Side-chain preferences of a minibinder against a GIY-YIG nuclease family protein

The target was a GIY-YIG nuclease family protein from Methanosarcinales, or possibly one domain of it. The site combined a helical segment, neighbouring strands and the loops around them.

Target sequence: MNPSYDKGIYTLILQLRESTSQEVGRLGILHLKSGYYAYTGSARGSGGFKRIYRHLNVLCGKNMTRKWHIDHLLPLTSFRCAVASSTAQDLECAVAKGIGLACEPVPGFGCTDCSCISHLHFASGCEDLLDTVMQAHLGAGLSPERLGPSRLAVTETV

Starting binder, 65 residues: QPPPPRVSEAAAEAVRDLPAFMRRLRRANGRGPEQIAEDARNTLTWAYERDGVMRTVTVPEPDDQ

Predicted complex (target, then binder):
């Protein structure tokens, strides 16, 4: 195997503090429950895992682009942590499928070029979601690392 | 001069963790410290609040901006 130094799979763990209705491109208006969401993406292209910085820039308002489905959700959320696994294999869908075994999917989200049900999953508890995401990466044969705080707060303000 | 954009403390911690993670990956693929230093020519900066104090975190600017 000859992996790129920035190539792999990541999952963002995001908090939506208030239930909301949000237009998301061709998915139309989504009705999203307050709680926690796991978004799984591929660290592809020359930027690799630096794509996570792009997501943070969309989340904080520095990047106003609304190209991907996730771009519409990010500004409504608070960032909790990320899980990253280095691999040359195309395992994004395998990880997303693994998360879906335990967490409710948002159907069609992030699925432009794949047969997955969804790349965005919901859970009411942050620790349960993090555990599920870690297990999904491990189950796909990956070695995940957590990026962000060593403990997740039950509630985060601003 | 506009101030750096704000992120949560959690996001700032992830921003700090990611360069270390990427450096480990680069070393595993045979990239040395000189290569890592050259990759850090430009920077991105965010502001965050911890314990009532505004702070900043700065990382190398990614190519795919």
């Amino acid at each position: 195997m000859n992996p790129s130094y920035d190539k792999g799979i990541y999952t963002l763990i995001l908090q939506l503090r208030e239930s909301t209705s949000q237009e998301v491109g061709r998915l139309g208006i989504l009705h999203l429950k307050s709680g926690y969401y796991a978004y799984t993406g591929s660290a592809r292209g020359s930027g690799g895992f630096k794509r996570i910085y792009r997501h943070l820039n969309v989340l904080c308002g520095k990047n106003m682009t609304r190209k991907w489905h996730i771009d519409h959700l990010l500004p409504l959320t608070s960032f909790r942590c990320a899980v990253a696994s280095s691999t040359a294999q195309d395992l994004e869908c395998a990880v997303a499928k693994g998360i879906g075994l335990a967490c409710e999917p948002v159907p069609g989200f992030g699925c432009t070029d794949c047969s997955c049900i969804s790349h965005l999953h919901f859970a009411s508890g942050c620790e349960d979601l993090l555990d599920t995401v870690m297990q999904a990466h491990l189950g796909a044969g990956l070695s995940p690392e957590r990026l962000g705080p060593s403990r997740l707060a039950v509630t985060e303000t601003v | 001069q506009p101030p750096p954009p704000r992120v949560s403390e959690a996001a700032a911690e992830a921003v700090r963790d990611l360069p270390a993670f990427m450096r480990r990956l680069r070393r595993a693929n045979g990239r040395g410290p000189e290569q890592i230093a050259e990759d850090a020519r430009n920077t991105l900066t965010w502001a965050y609040e911890r314990d009532g104090v505004m702070r900043t975190v700065t990382v190398p600017e990614p190519d795919d901006q």

In the starting model, the binder's first helix lay across target residues F49, I52, Y53, F79 and L147, with its far end near target Y5. The binder's two strands also met Y53, and its N-terminal loop rested against target C60 and K62. All structures and changes in binding were computed, and none was checked by measurement. Each step mutated the best design so far, called the parent.

1. Relative to the starting design, A11→L was predicted to bind worse. The alanine, in the binder's first helix, had rested against target F79, and with leucine the binder could not be placed reliably. The larger side chain may not have fitted where the helix approached the target so closely. The starting design remained the parent.

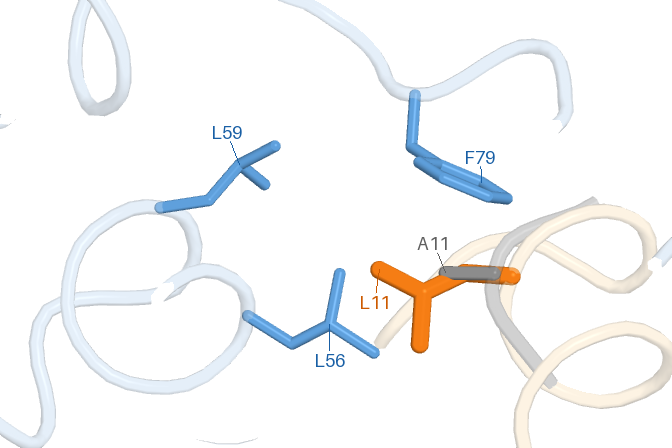
A11→L with target L56, L59 and F79; in the close-ups, the old side chain is gray, the new one orange and target residues blue. Throughout, dashed lines are the polar contacts of just the one model drawn; only those that persist from model to model count as bonds in the text.

2. Applied to this binder, L25→S was predicted to benefit binding. Leucine, late in the first helix, had touched target Y5, F49 and S86. Serine exchanged that packing for a hydrogen bond to S86, while binder F21 gained contact with target S85. A small hydroxyl group plausibly suited this partly polar edge of the site. The variant became the parent.

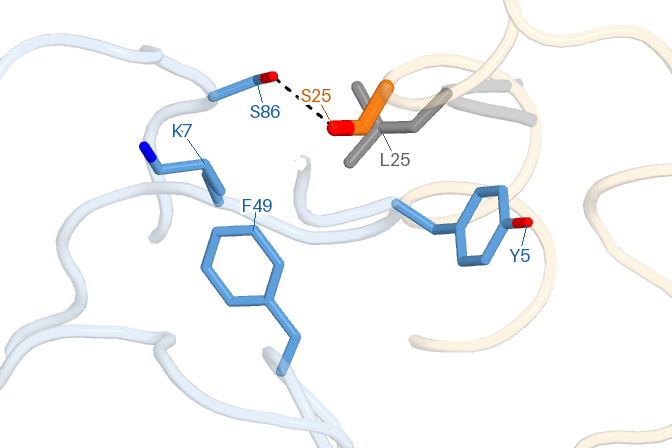
L25→S with target Y5, K7, F49 and S86.

3. L44→Q made the modelled interaction neither stronger nor weaker. Leucine, on the binder's first strand, had only grazed target Y53, N57 and K62, whereas glutamine hydrogen-bonded to N57 and K62. Some packing was gained elsewhere, but binder L18 lost target F49, F21 lost L147, and P62 lost K50. Gains and losses may have cancelled, and the parent stayed as it was.

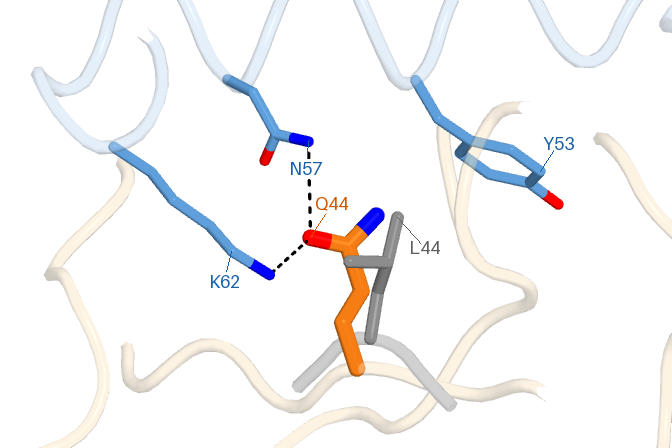
L44→Q with target Y53, N57 and K62.

4. Relative to the parent, R26→Y was expected to bind far worse. This first-helix arginine had lain against target Y5 and formed a salt bridge with D6, despite the like charge of target K50 nearby. The tyrosine variant gave no dependable model of the complex. Losing the charge pair or accommodating a rigid ring could explain the drop. Arginine was retained.

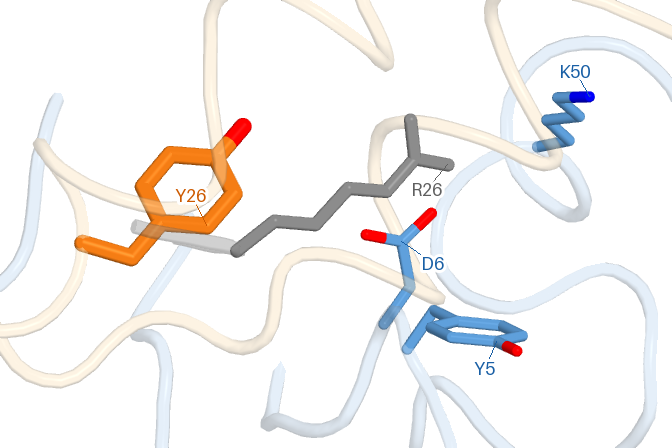
R26→Y laid onto the earlier design's pose, with target Y5, D6 and K50.

5. P19→W was predicted to be beneficial. Proline, in the middle of the first helix, had scarcely reached target Y53, while the new residue hydrogen-bonded to it through the binder's backbone. Binder M22 also gained Y53 as P62 lost it. Proline lacks an amide hydrogen and distorts helices, so its removal may have mattered more than the indole ring. The mutation was carried forward.

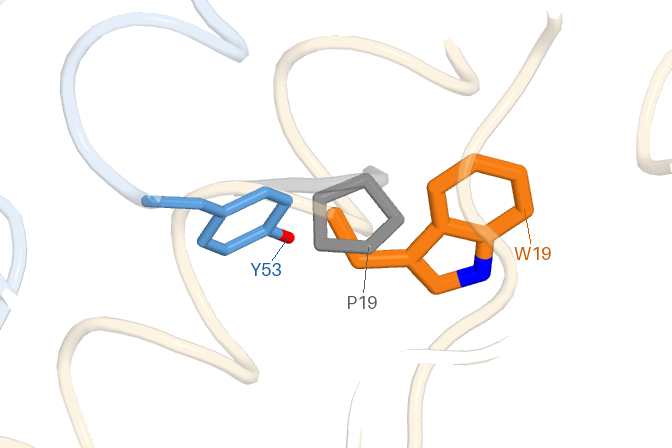
P19→W with target Y53.

6. F21→E made the computed interaction far weaker. The phenylalanine had extended from the first helix onto target F49, A84 and E145, and no reliable binding arrangement emerged with glutamate. The mutation presumably removed aromatic packing while bringing a negative charge close to E145. Phenylalanine stayed.

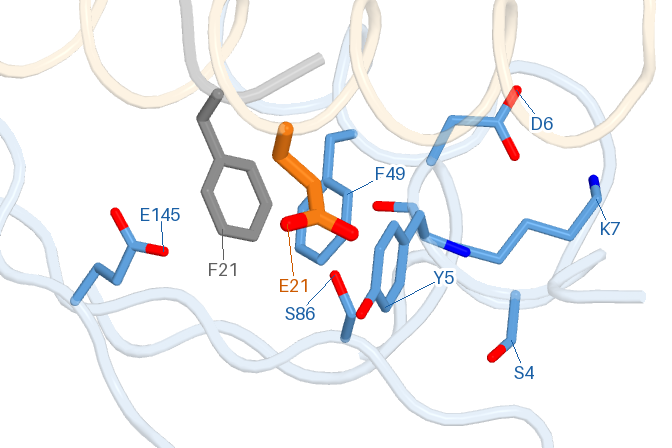
F21→E laid onto the earlier design's pose, with target residues including Y5, F49, S86 and E145.

7. S25→L, a return to the starting residue, was predicted to bind about as well as the parent. Here serine had touched target Y5 and hydrogen-bonded to the backbone of Y5 and D6; leucine instead packed against target F49 and S86. Polar and nonpolar contacts seemed interchangeable in this parent, although they did not explain the difference from step 2. Serine was kept.

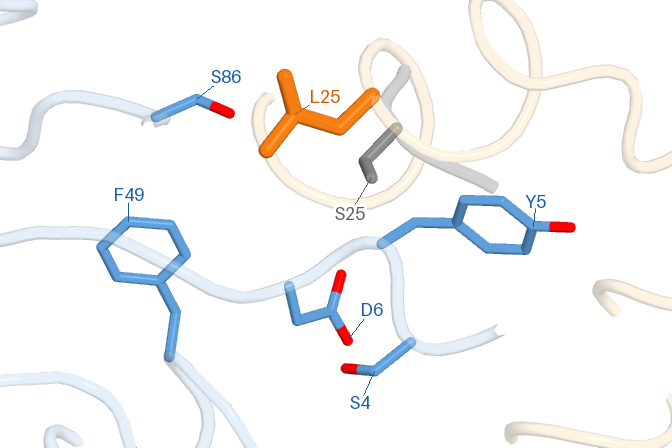
S25→L with target S4, Y5, D6, F49 and S86.

8. In the binder's C-terminal tail, D64→Q was predicted to be neutral. Aspartate had formed a salt bridge with target K50, and glutamine found no lasting partner. An exposed charge pair near a chain end often contributes little, which may have been the case here. The parent was unchanged.

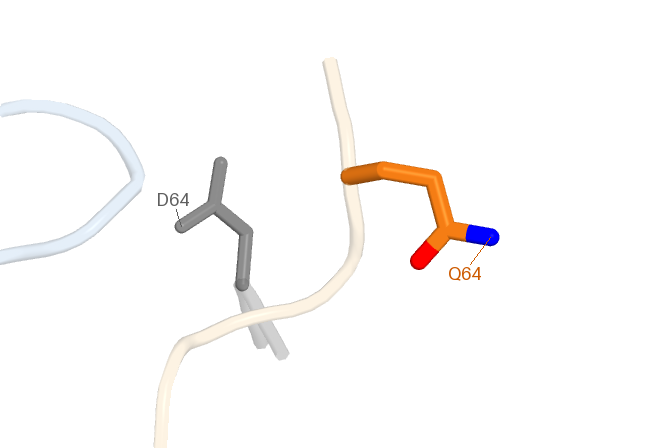
D64→Q, with the old binder laid onto the new pose and no target residue close enough to draw.

9. L18→F weakened the modelled interaction. At this central position in the first helix, both side chains contacted target F49, I52, Y53 and L147. With phenylalanine, however, the backbones of binder V15 and W19 lost their hydrogen bonds to Y53. The ring probably shifted the helix or the tyrosine enough to spoil that geometry. Leucine was retained.

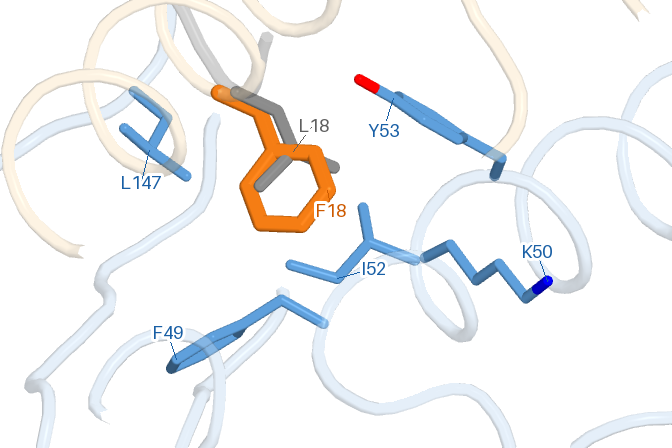
L18→F with target F49, K50, I52, Y53 and L147.

10. Relative to the parent, A28→F was expected to bind about the same. Alanine, at the end of the first helix, had touched target Y5, while phenylalanine made no persistent contact. The ring apparently found no surface to cover, and the lost contact seemed minor. The mutation was not kept.

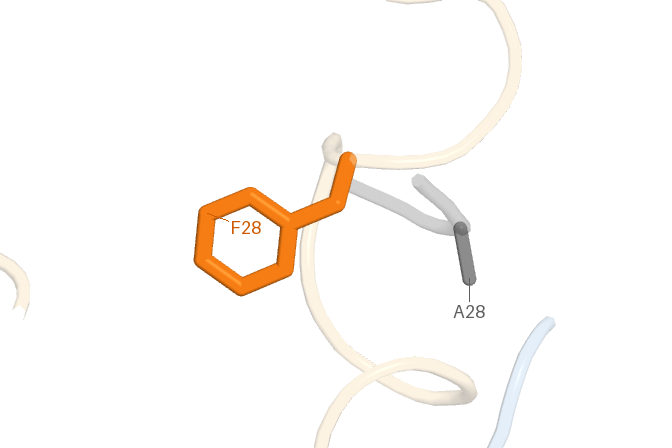
A28→F, with the old binder laid onto the new pose and no target residue within drawing range.

11. Applied to the present parent, L44→Q was predicted to improve binding. Leucine had packed against target Y53, and glutamine again reached from the first strand to hydrogen-bond with N57 and K62. Binder D39, in the second helix, gained a salt bridge to target K50, and binder P60 gained Y53. Unlike in step 3, nothing was lost elsewhere. The two parents differed only at position 19, suggesting that the value of glutamine depended on P19→W. This variant became the parent.

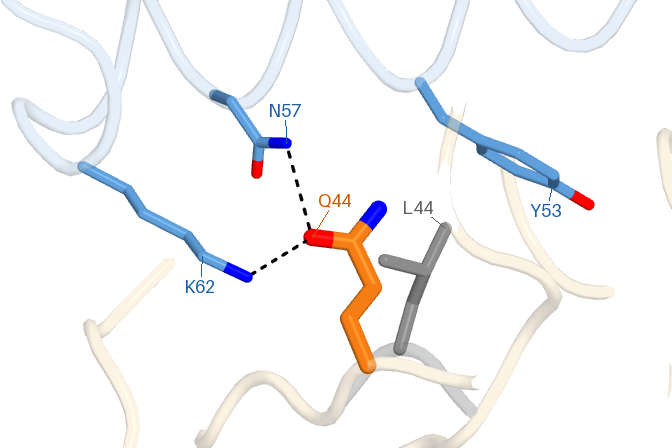
L44→Q with target Y53, N57 and K62.

12. V7→I left the predicted strength of the interaction about the same. Both residues, in the binder's N-terminal loop, rested on target C60, so the extra carbon found no new partner. Several distant contacts shifted, including loss of the salt bridge from binder E61 to target K62, with no evident net effect. Valine stayed.

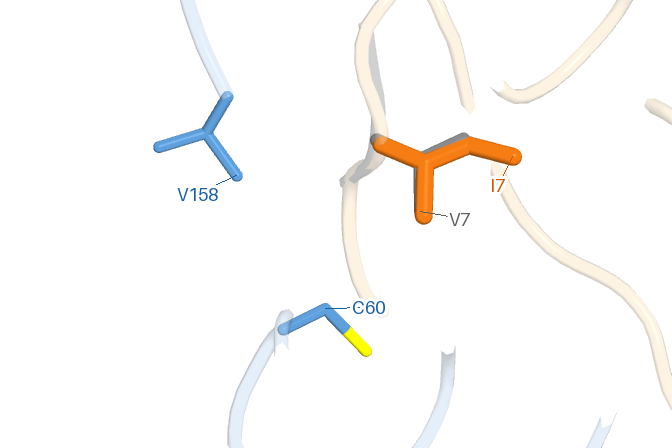
V7→I with target C60 and V158.

13. N29→S was predicted to bind much like the parent. In the loop after the first helix, asparagine had brushed target N2 and Y5, while serine settled against Y5. Exchanging small polar residues at the rim seemed to matter little, and the parent was retained.

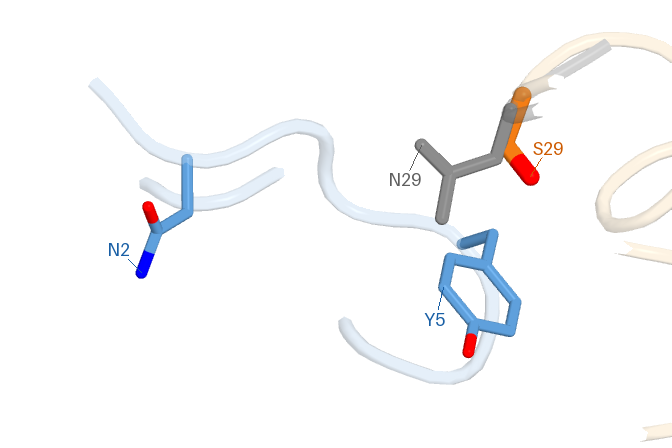
N29→S with target N2 and Y5.

14. Applied together, V59→I and E61→W were predicted to be detrimental. Isoleucine, on the second strand, kept valine's contact with target Y53. In the following loop, tryptophan replaced a salt bridge to target K62 with packing against K50. Binder D39 lost its salt bridge to K50, and binder L18 lost target F49. Tryptophan may have competed with D39 for the lysine, but neither mutation was tested alone. Both were dropped.

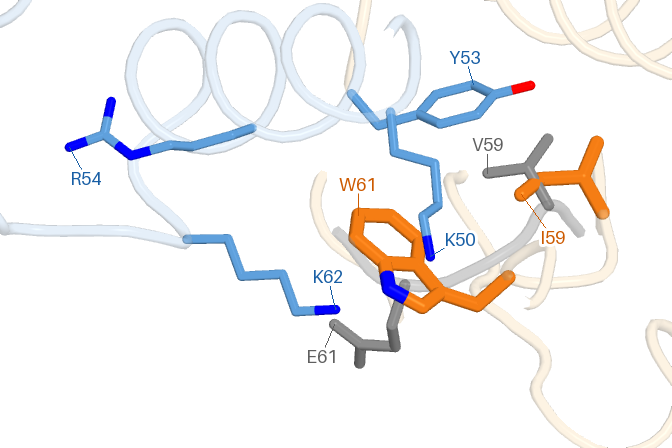
V59→I and E61→W with target K50, Y53, R54 and K62.

15. E61→I made the computed interaction neither stronger nor weaker. This loop position again lost its salt bridge to target K62, and isoleucine only skimmed K50, while binder A11 gained target L56. The bridge therefore appeared dispensable, and its loss was unlikely to explain step 14 by itself. Glutamate remained.

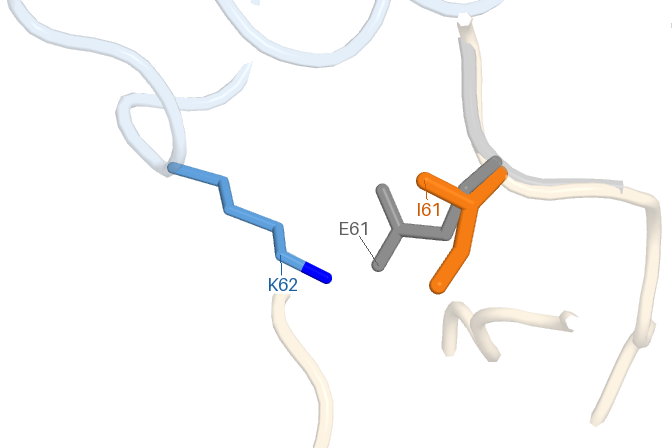
E61→I with target K62.

16. Relative to the parent, the combination of S25→L and V59→G was predicted to bind better. In the first helix, leucine exchanged serine's hydrogen bond to target S86 for packing against Y5, F49 and S86. On the second strand, glycine gave up most of valine's contact with target Y53. Binder P60 gained target K50, and binder Q44 now packed against K62 instead of hydrogen-bonding to it. Glycine may have let the strand settle differently, but S25→L had been tested alone only in an earlier parent, so the credit could not be divided. Both mutations were carried forward.

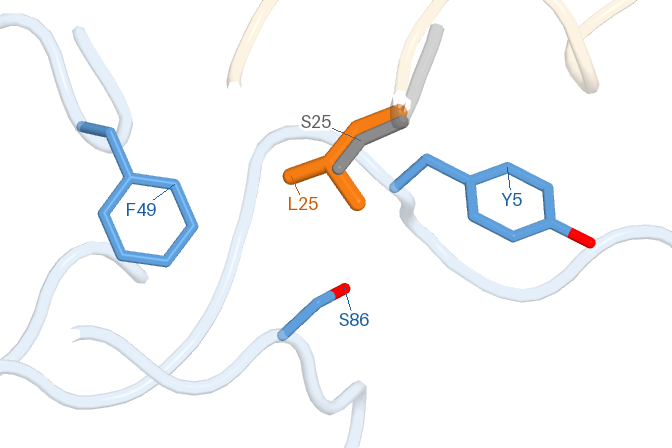
S25→L with target Y5, F49 and S86.

17. Together, A14→F and D17→Q were predicted to be neutral. In the first helix, phenylalanine kept alanine's contacts with target F79 and L147 and added I52 and A82. Glutamine preserved aspartate's contact with L147 and its hydrogen bond to the backbone of target G148. Binder E13, however, lost target G148 and P149, perhaps offsetting the added packing. Neither mutation was kept.

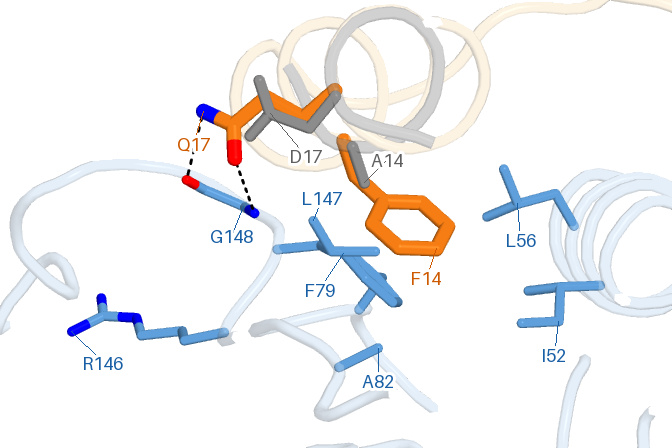
A14→F and D17→Q with target residues including I52, F79, A82, L147 and G148.

The best design overall came from step 16 and was predicted to bind far better than the start. It carried P19→W, L44→Q and V59→G, with position 25 back at its original leucine.

Final binder: QPPPPRVSEAAAEAVRDLWAFMRRLRRANGRGPEQIAEDARNTQTWAYERDGVMRTVTGPEPDDQ

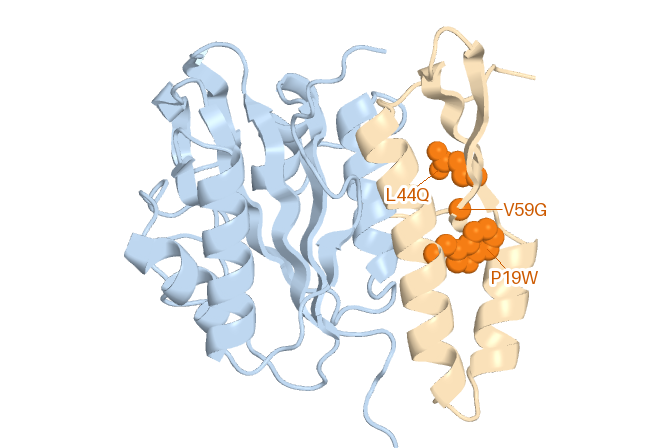
The final complex, with the target pale blue, the binder pale orange and side chains that differ from the start as orange spheres.

The predictions favored a binder whose first helix covered the target's hydrophobic surface with closely fitted side chains. Binder L18 lay against target I52, Y53 and L147, and F21 against F49, A84 and E145. Alanine was preferred to leucine at binder position 11, facing target F79. Tryptophan was preferred to proline at 19, where the binder's backbone hydrogen-bonded to target Y53.

Around that core, the favored design supplied polar partners. Binder Q44 and W46 hydrogen-bonded to target N57, and salt bridges joined binder R26, R24 and D39 to target D6, E145 and K50, respectively. Of these binder positions, only 26 and 44 were varied. Position 25 accepted serine or leucine, and glycine at 59 was favored in combination with L25. Single substitutions at binder positions 7, 28, 29, 61 and 64 made little predicted difference.

The predictions argued most strongly against a negative charge in place of binder F21 and a tyrosine in place of R26. They also disfavored extra bulk at positions 11 and 18, and the pairing of I59 with W61.